# Mutational design of an antibody Fv against ribonuclease P protein

The target is the protein component of ribonuclease P from Limnobacter.

Target sequence: MAKTDRLMLHALFQDTPPQFGILIPKRLAKRAVDRNALKRLIRNACHDTLGNYQGKFLVRLSKPVKAVGHSDRAAWWTELQQLFSDLARRAPSQR

Starting Fv, numbered sequentially along each chain: VH: QVQLKESGPGLVQPSQTLSLTCTVSGFSLTDDNVNWVRQATGRGLEWMGGVRNLGNTLYNSALKSRLTITRDTSKSQVFLKMHSLQSEDTATYYCAREPVVLSKPLGSLDAWGQGTTVTVSS VL: DIQMTQSPASLSASLGETVTIECRASEDAYFSVAWYQQKPGKSPQLLIYNAATLHTGVPSRFSGSGSGTQYSLKINSLQSEDVASYFCQHRRRGVYTFGGGTKLELK

Folding the sequences together gives this model.
Amino acid sequence: MAKTDRLMLHALFQDTPPQFGILIPKRLAKRAVDRNALKRLIRNACHDTLGNYQGKFLVRLSKPVKAVGHSDRAAWWTELQQLFSDLARRAPSQR
Amino acid sequence: QVQLKESGPGLVQPSQTLSLTCTVSGFSLTDDNVNWVRQATGRGLEWMGGVRNLGNTLYNSALKSRLTITRDTSKSQVFLKMHSLQSEDTATYYCAREPVVLSKPLGSLDAWGQGTTVTVSS
Amino acid sequence: DIQMTQSPASLSASLGETVTIECRASEDAYFSVAWYQQKPGKSPQLLIYNAATLHTGVPSRFSGSGSGTQYSLKINSLQSEDVASYFCQHRRRGVYTFGGGTKLELK
């Protein structure tokens, strides 16, 4: 498991193609437009970064968010890259 | 010090098969991905394909039917074979590292070989 | 695959000037944009990744910006060693797409 300020990543490393899940609780992001914007960011980041690992991965929002606007996207992307970098340190060694 | 070096023939005849070798040092092929990129003289960069740290390969769809990328992790070598060469395949061929695990430049090519020029003569 | 349209194709500028090179993606690139410098006769070298993150060892006069479909590379206070071709690049699911390049020359 890895975490940042607002995100948690649960990983099960196993000998399967990567599978990505996204959990954004409605109580933490009330507007559908914000949930969908965040899901798109997370989905693209997962495919671009975690596709080098095998297993099941779940990205979960862990703190309340008021809005996900255009000005917020760069900060979220940076947080996702940090989250995935923390996971890389904890992944089982291939050698 | 991360290094990549391409080697192979400089001159090839049409319809023949190109065979190139990328020899790497300073990282393990099981840690990071390696991609092949070519550049015709005075032209842009074209991604050809690559081999990922887990050994799986990806190819540019325009080249997939005639391109095979393989590796030998114990020799730190990545191989490119492309058959049915034509004059438009004349280019400088590069191999480049795509960092995966411990690097910050994700989604990019942070180390490049010097390139090897391949001319497909008539 | 995403198309990367780079402009201008060529650019002449004087020492000390600020120049900007643009890259437009055919669909949202989600900040997965890198910039490369290729000096004459040399291999490309990474300048910027994740749209705005400066690669180690790259002078701070280089910067990247953008979001969505529009990304830019900026060179402040142009130096003679910046004479090169510049390429933007997007990566999606392991597939790389490069812009057509911008050749930068001194006046």

All structures and binding outcomes described here come from computation, and none has been measured.

## 1. Heavy-chain Thr30→Tyr/Asn53→Ser

The first design enlarges Thr30 in CDR-H1 and shortens Asn53 in CDR-H2. Neither has assignable contacts, because the starting Fv cannot be placed reliably on the target. Predicted affinity decreases, so the starting Fv remains the template, the best design so far. The variant's placement is also uncertain, leaving the loss unexplained.

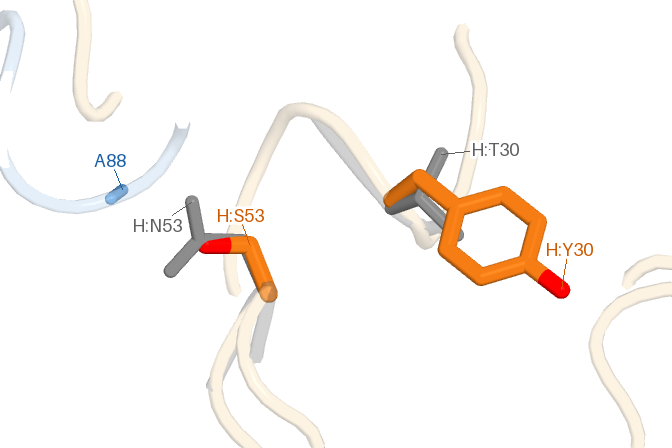
Heavy-chain Thr30→Tyr/Asn53→Ser near target Ala88, with the template superposed on the new pose; old side chains are gray, new ones orange and target residues blue. Here and below, any dashes link polar atoms that lie close in one sampled model; the text follows the consensus of the predictions, so the two can differ.

## 2. Light-chain Phe31→Met

In CDR-L1, flexible methionine replaces Phe31, whose partners are unknown. This design is expected to be a weaker binder than the template. No dependable binding mode emerges to show what the ring contributes.

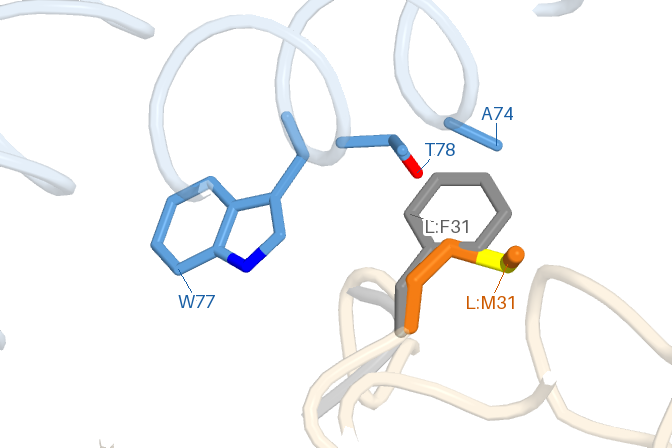
Light-chain Phe31→Met beside target Ala74, Trp77 and Thr78, with the template superposed on the new pose.

## 3. Light-chain Asp28→Tyr/Tyr30→Gln

These mutations remove a negative charge from CDR-L1 and relocate a ring, at positions with no defined contacts. Together they are predicted to diminish binding. The complex stays unresolved, and their effects cannot be separated.

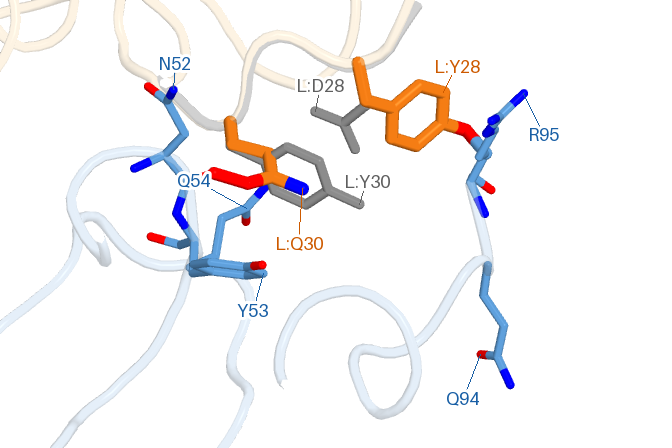
Light-chain Asp28→Tyr/Tyr30→Gln near target Asn52, Tyr53 and Arg95, with the template superposed on the new pose.

## 4. Light-chain Tyr30→His

Tyr30, still without an identifiable partner, alone becomes histidine. The variant is predicted to bind more weakly. A smaller, more polar ring may suit this position less well, although no reliable structure supports that reading.

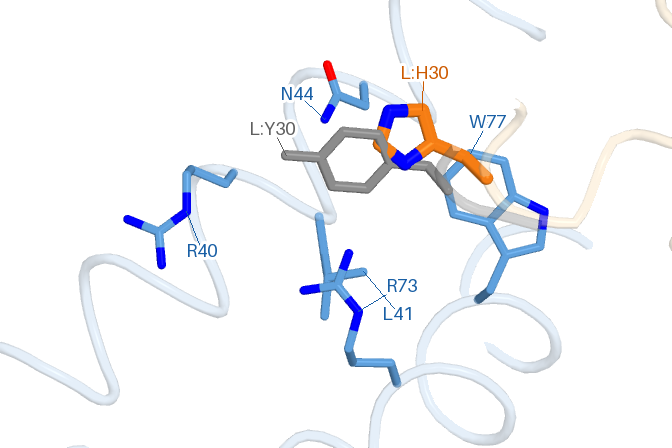
Light-chain Tyr30→His among target Arg40, Leu41, Asn44 and Trp77.

## 5. Heavy-chain Asn33→Lys/light-chain Arg93→Leu

CDR-H1 gains a positive charge and CDR-L3 loses one, with the contacts of both original residues undetermined. Predicted affinity is essentially unchanged, and the template is kept. The Fv's orientation remains uncertain, and the mutations could be neutral or could offset each other.

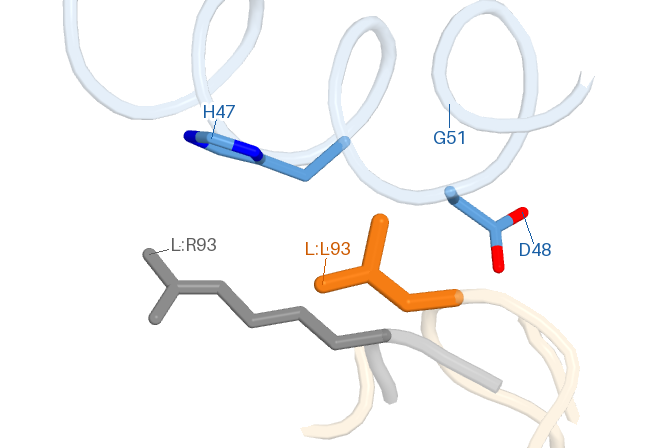
Light-chain Arg93→Leu near target His47, Asp48 and Gly51.

## 6. Heavy-chain Asn33→Tyr

The same CDR-H1 asparagine now becomes a bulky aromatic residue. The mutation is expected to reduce affinity. Without a trustworthy model of either complex, the cause is unclear.

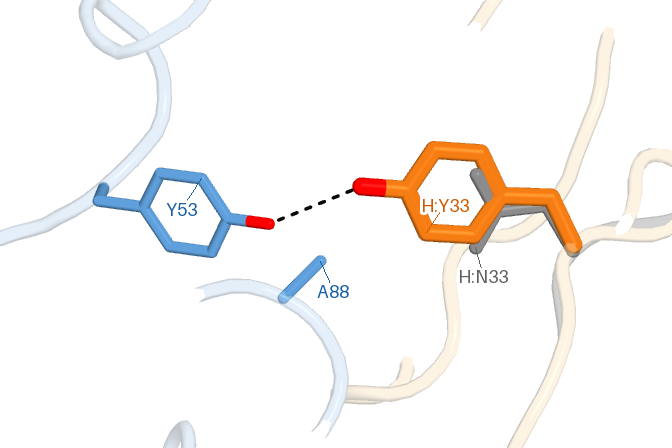
Heavy-chain Asn33→Tyr near target Tyr53 and Ala88, with the template superposed on the new pose.

## 7. Heavy-chain Pro99→Tyr/Gly107→Leu

Two CDR-H3 residues with unknown contacts, a constrained proline and a flexible glycine, receive larger side chains. The design is predicted to bind far more tightly and becomes the template.

The Fv now adopts a defined position, with heavy-chain Tyr99 against the target's terminal Arg95 and heavy-chain Leu107 against target Asp48. Aromatic rings pair well with arginine, and leucine offers surface that glycine lacks. Replacing proline and glycine may also reshape the loop, but neither mutation can be credited alone.

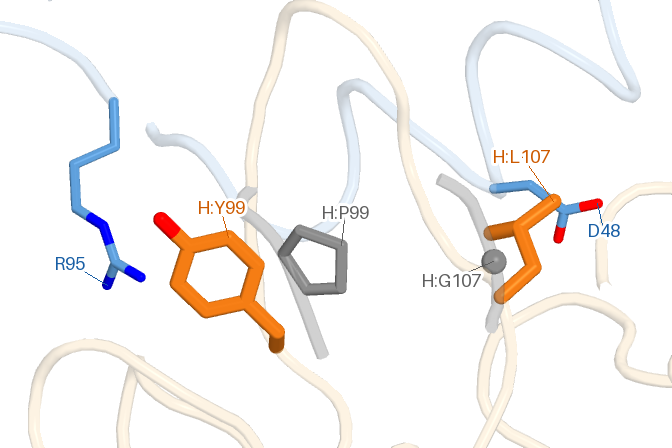
Heavy-chain Pro99→Tyr/Gly107→Leu with target Asp48 and Arg95.

## 8. Light-chain Phe31→Tyr

This mutation adds a hydroxyl to Phe31, which in the new template rests on Ala74 of a target helix. Predicted affinity decreases sharply, and the binding mode is no longer well defined. A plausible cause is that the hydroxyl crowds the site or is buried without a hydrogen-bond partner.

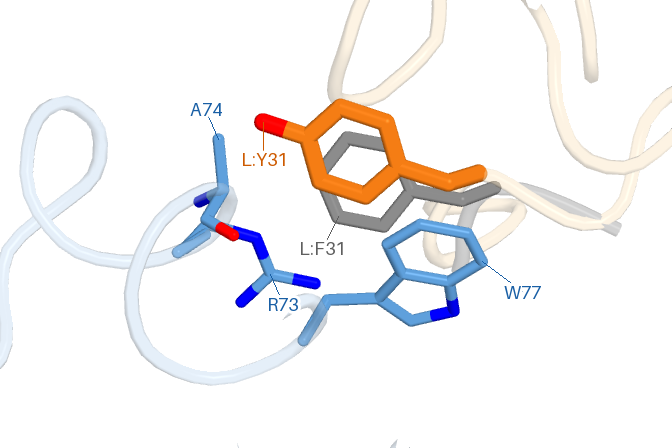
Light-chain Phe31→Tyr, overlaid on the template's pose, beside target Arg73, Ala74 and Trp77.

## 9. Heavy-chain Asn53→Ser/Ser103→Gln

Heavy-chain Asn53 lies against target Asn52 and hydrogen-bonds to its backbone, while heavy-chain Ser103 only grazes target Ser85 and Ala88. The double mutant is expected to be a much weaker binder and cannot be placed reliably. Serine may be too short to keep the hydrogen bond, or glutamine too long to fit beside the helix.

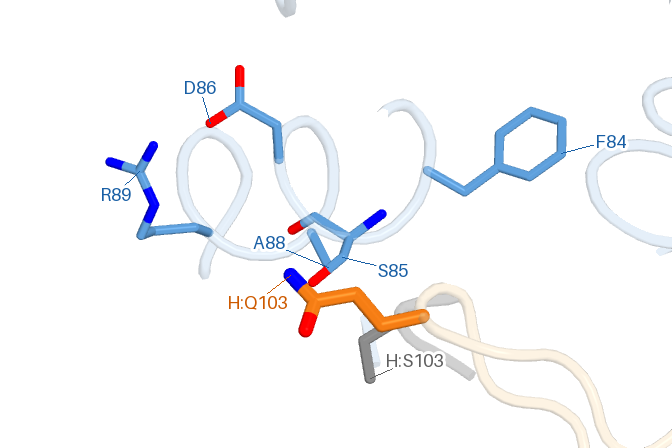
Heavy-chain Ser103→Gln, overlaid on the template's pose, near target Phe84, Ser85 and Ala88.

## 10. Heavy-chain Asn33→Ala/Ser103→Tyr

Alanine removes the amide through which heavy-chain Asn33 hydrogen-bonds to target Asn52, and tyrosine replaces the serine skimming target Ser85 and Ala88. The pair is predicted to diminish binding greatly, and no clear interface remains. Both designs that enlarge heavy-chain residue 103 fare badly, which suggests limited room, but each also removes a hydrogen-bonding asparagine that could account for the loss.

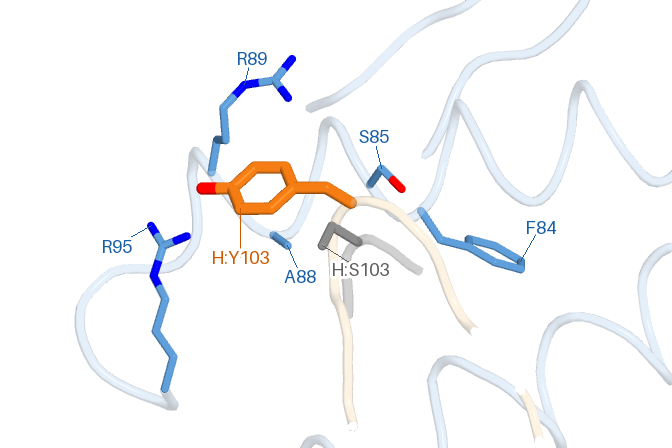
Heavy-chain Ser103→Tyr near target Ser85, Ala88 and Arg89.

## 11. Heavy-chain Val101→Ser

Serine replaces Val101, a CDR-H3 residue in marginal contact with target Tyr53 and Arg95. Predicted affinity increases, and Ser101 is carried forward.

The serine is similarly peripheral, brushing target Thr49, Tyr53 and Arg95. Nearby, target Arg95 gains a hydrogen bond with heavy-chain Tyr99 and loses one with the backbone of heavy-chain Val100. A small polar residue may suit a position where valine buries little surface against the target, although the direct contacts hardly explain the gain.

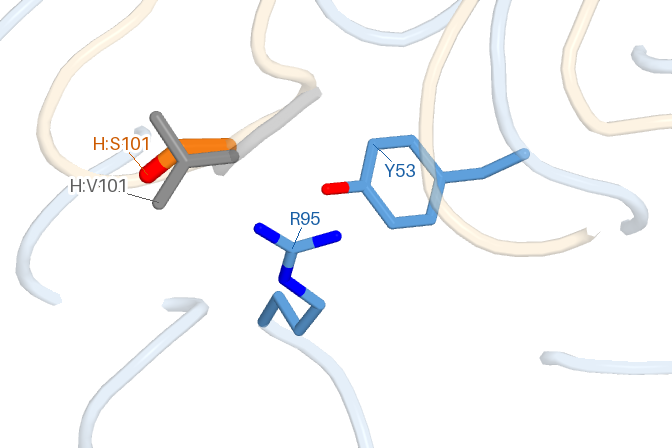
Heavy-chain Val101→Ser with target Tyr53 and Arg95.

## 12. Heavy-chain Leu102→Tyr

Leu102 of CDR-H3 nestles among target Tyr53, Leu87, Ala88 and Arg95, and its backbone hydrogen-bonds to that tyrosine and to the arginine's backbone. With tyrosine in its place, the Fv is predicted to bind far more weakly and loses its defined orientation. The longer, polar-tipped side chain probably overfills a largely hydrophobic pocket, which could also disrupt the backbone bonds.

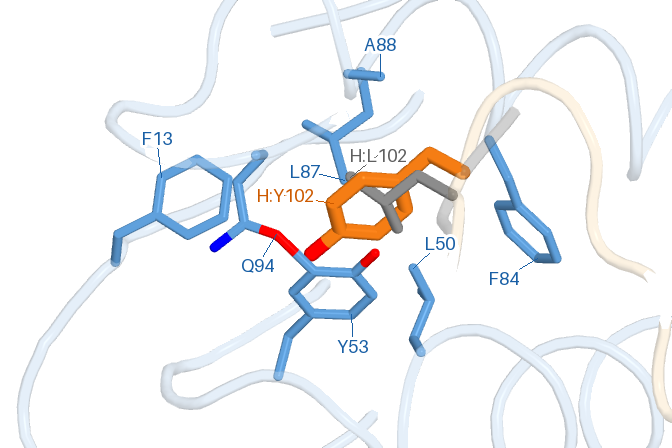
Heavy-chain Leu102→Tyr among target Leu50, Tyr53, Phe84, Leu87 and Ala88.

## 13. Heavy-chain Pro105→Gly/light-chain Phe31→Ser

Both mutations trim side chains at the interface: heavy-chain Pro105 touches target Thr49, and light-chain Phe31 now covers target Arg73, Ala74 and Trp77. The combination is expected to reduce affinity.

Neither replacement keeps a steady contact. Some neighbouring packing disappears too, including that of heavy-chain Leu107 with target Asp48, although backbone groups of the Fv form new hydrogen bonds to target Trp77 and Arg95. The lost nonpolar surface, perhaps with a looser CDR-H3, seems to outweigh these additions.

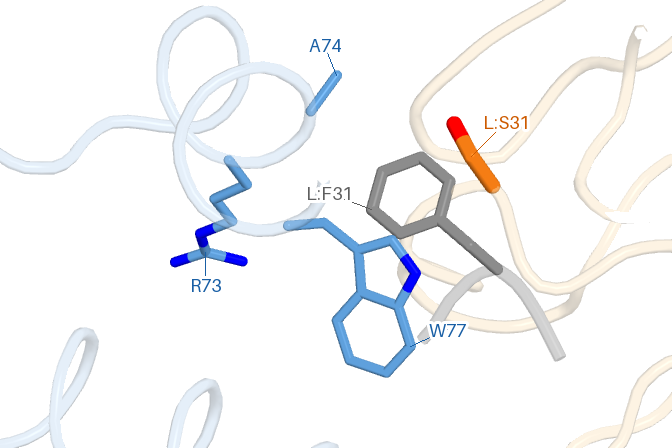
Light-chain Phe31→Ser beside target Arg73, Ala74 and Trp77.

## 14. Heavy-chain Asp32→Leu/light-chain Asp28→Arg

Heavy-chain Asp32 forms a salt bridge with target Arg95, and light-chain Asp28 forms another with target Arg73. When the first charge is removed and the second reversed, predicted affinity decreases steeply and the complex becomes ill-defined. Lost charge pairing is the likely cause, possibly compounded by repulsion between arginines, though each mutation's share is unknown.

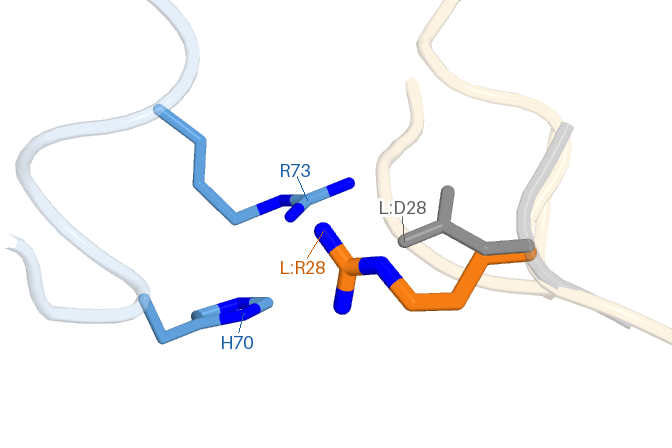
Light-chain Asp28→Arg, overlaid on the template's pose, near target His70 and Arg73.

## 15. Heavy-chain Leu54→Ser/light-chain Phe31→Trp

Heavy-chain Leu54, which lies along target Asn52, Tyr53 and Gln54, becomes small and polar, while the light-chain ring over target Arg73, Ala74 and Trp77 grows. These mutations are predicted to boost binding, and both enter the template.

Tryptophan keeps the same partners, whereas serine retains only target Gln54. Among other shifts, light-chain Tyr30 exchanges target Arg40 for Trp77, and light-chain Arg91 trades a salt bridge with target Asp48 for a hydrogen bond to target Asn52. The indole may cover more of the helix without presenting a hydroxyl as tyrosine does, but the serine could also be responsible.

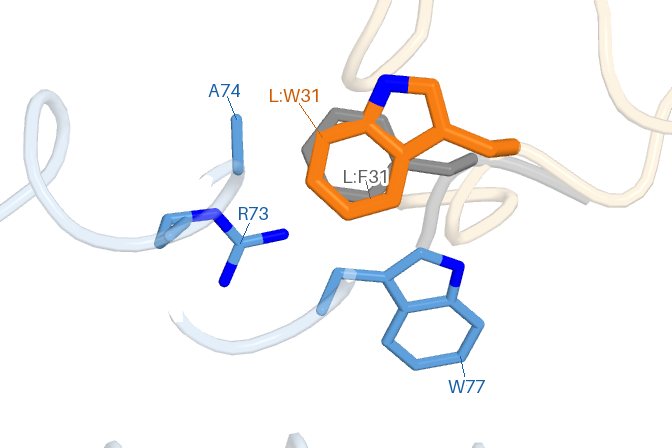
Light-chain Phe31→Trp beside target Arg73, Ala74 and Trp77.

## 16. Heavy-chain Asp32→Glu/Glu98→Ala

This design lengthens the aspartate paired with target Arg95 and truncates the CDR-H3 glutamate that hydrogen-bonds to target Asn52. It is expected to be a far weaker binder.

Neither new residue engages the target consistently, and heavy-chain Asn53, Ser103 and Pro105 also lose interactions. Keeping the charge at heavy-chain position 32 does not preserve the salt bridge here, either because reach matters or because removing heavy-chain Glu98 shifts the loops.

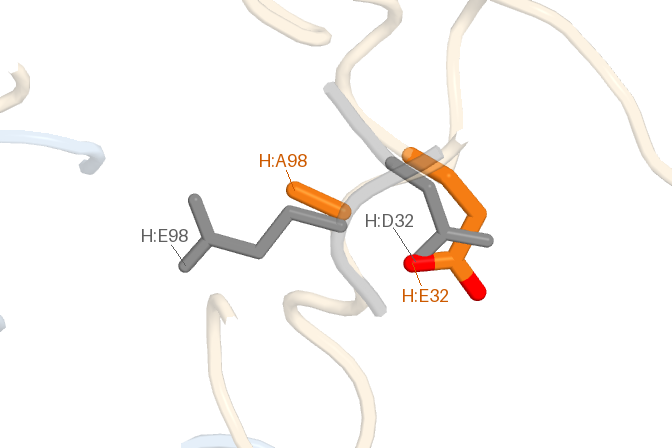
Heavy-chain Asp32→Glu/Glu98→Ala, with the template superposed on the new pose and no target residue near enough to draw.

## 17. Light-chain Tyr30→Arg

Arginine replaces Tyr30, which sits against target Leu41, Asn44 and Trp77. The variant is predicted to bind much more weakly, and its placement becomes uncertain. A flexible cation is presumably a poor substitute for a ring on this partly hydrophobic patch, especially with target Arg40 and Arg73 nearby.

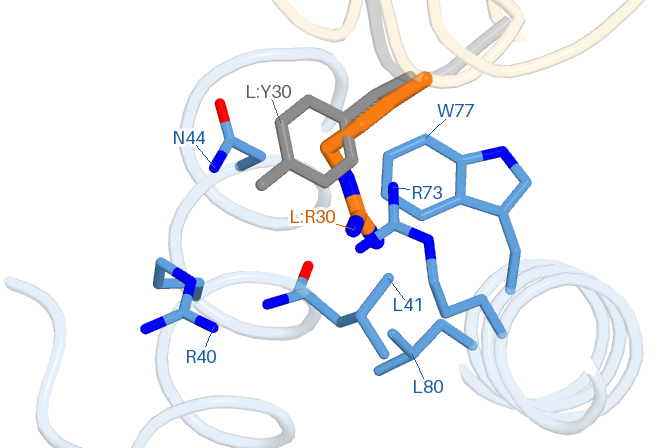
Light-chain Tyr30→Arg, overlaid on the template's pose, among target Arg40, Leu41, Asn44, Arg73 and Trp77.

## 18. Light-chain Tyr30→Phe

The ring against target Leu41, Asn44 and Trp77 now loses only its hydroxyl. Predicted affinity stays about the same, and the template retains tyrosine. Phenylalanine preserves these contacts and also reaches target Arg40, suggesting that the ring matters and the hydroxyl is dispensable.

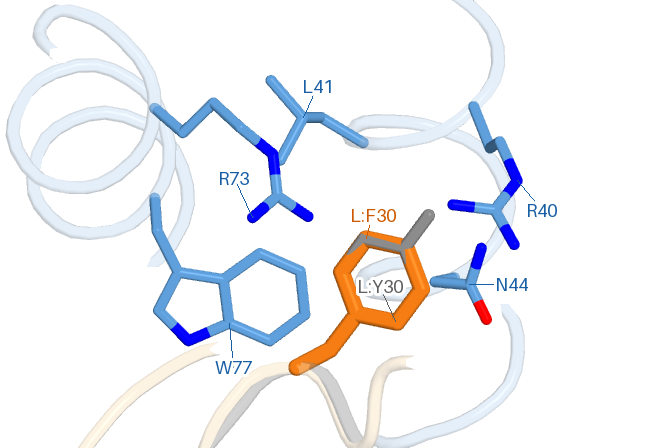
Light-chain Tyr30→Phe among target Arg40, Leu41, Asn44 and Trp77.

## The final design and what the predictions favor

Design 15 is the best overall and is predicted to bind far more tightly than the starting Fv, through a confidently modelled interface. It carries heavy-chain Leu54→Ser/Pro99→Tyr/Val101→Ser/Gly107→Leu and light-chain Phe31→Trp.

Final sequence: VH: QVQLKESGPGLVQPSQTLSLTCTVSGFSLTDDNVNWVRQATGRGLEWMGGVRNSGNTLYNSALKSRLTITRDTSKSQVFLKMHSLQSEDTATYYCAREYVSLSKPLLSLDAWGQGTTVTVSS VL: DIQMTQSPASLSASLGETVTIECRASEDAYWSVAWYQQKPGKSPQLLIYNAATLHTGVPSRFSGSGSGTQYSLKINSLQSEDVASYFCQHRRRGVYTFGGGTKLELK

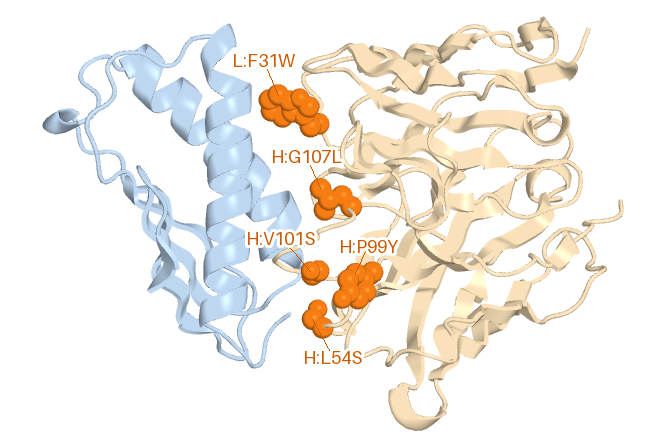
The final complex, with the target pale blue, the Fv pale orange and side chains that differ from the start as orange spheres.

In the heavy chain, the predictions favor a CDR-H3 that seats Leu102 among target Tyr53, Leu87 and Ala88. They favor Tyr99 and Leu107 together in that loop, facing target Arg95 and Asp48, along with a small polar residue at 101 and, less certainly, Ser103 and Pro105. Short polar and acidic side chains complete this surface: heavy-chain Asn33, Asn53 and Glu98 hydrogen-bond to target Asn52, and heavy-chain Asp32 pairs with target Arg95. The evidence for these polar bonds comes from double mutants, so their individual weights remain open.

In the light chain, the predictions favor aromatic residues against the target helices: tyrosine or phenylalanine at 30, and phenylalanine or tryptophan at 31, the latter tested only alongside heavy-chain Ser54. Light-chain Asp28 supplies the countercharge to target Arg73.

The predictions disfavor tyrosine at heavy-chain 102 or light-chain 31 and arginine at light-chain 30. On the evidence of paired mutations, they also argue against adding bulk at heavy-chain 103 or removing the carboxylates and amides that face target Asn52, Arg73 and Arg95.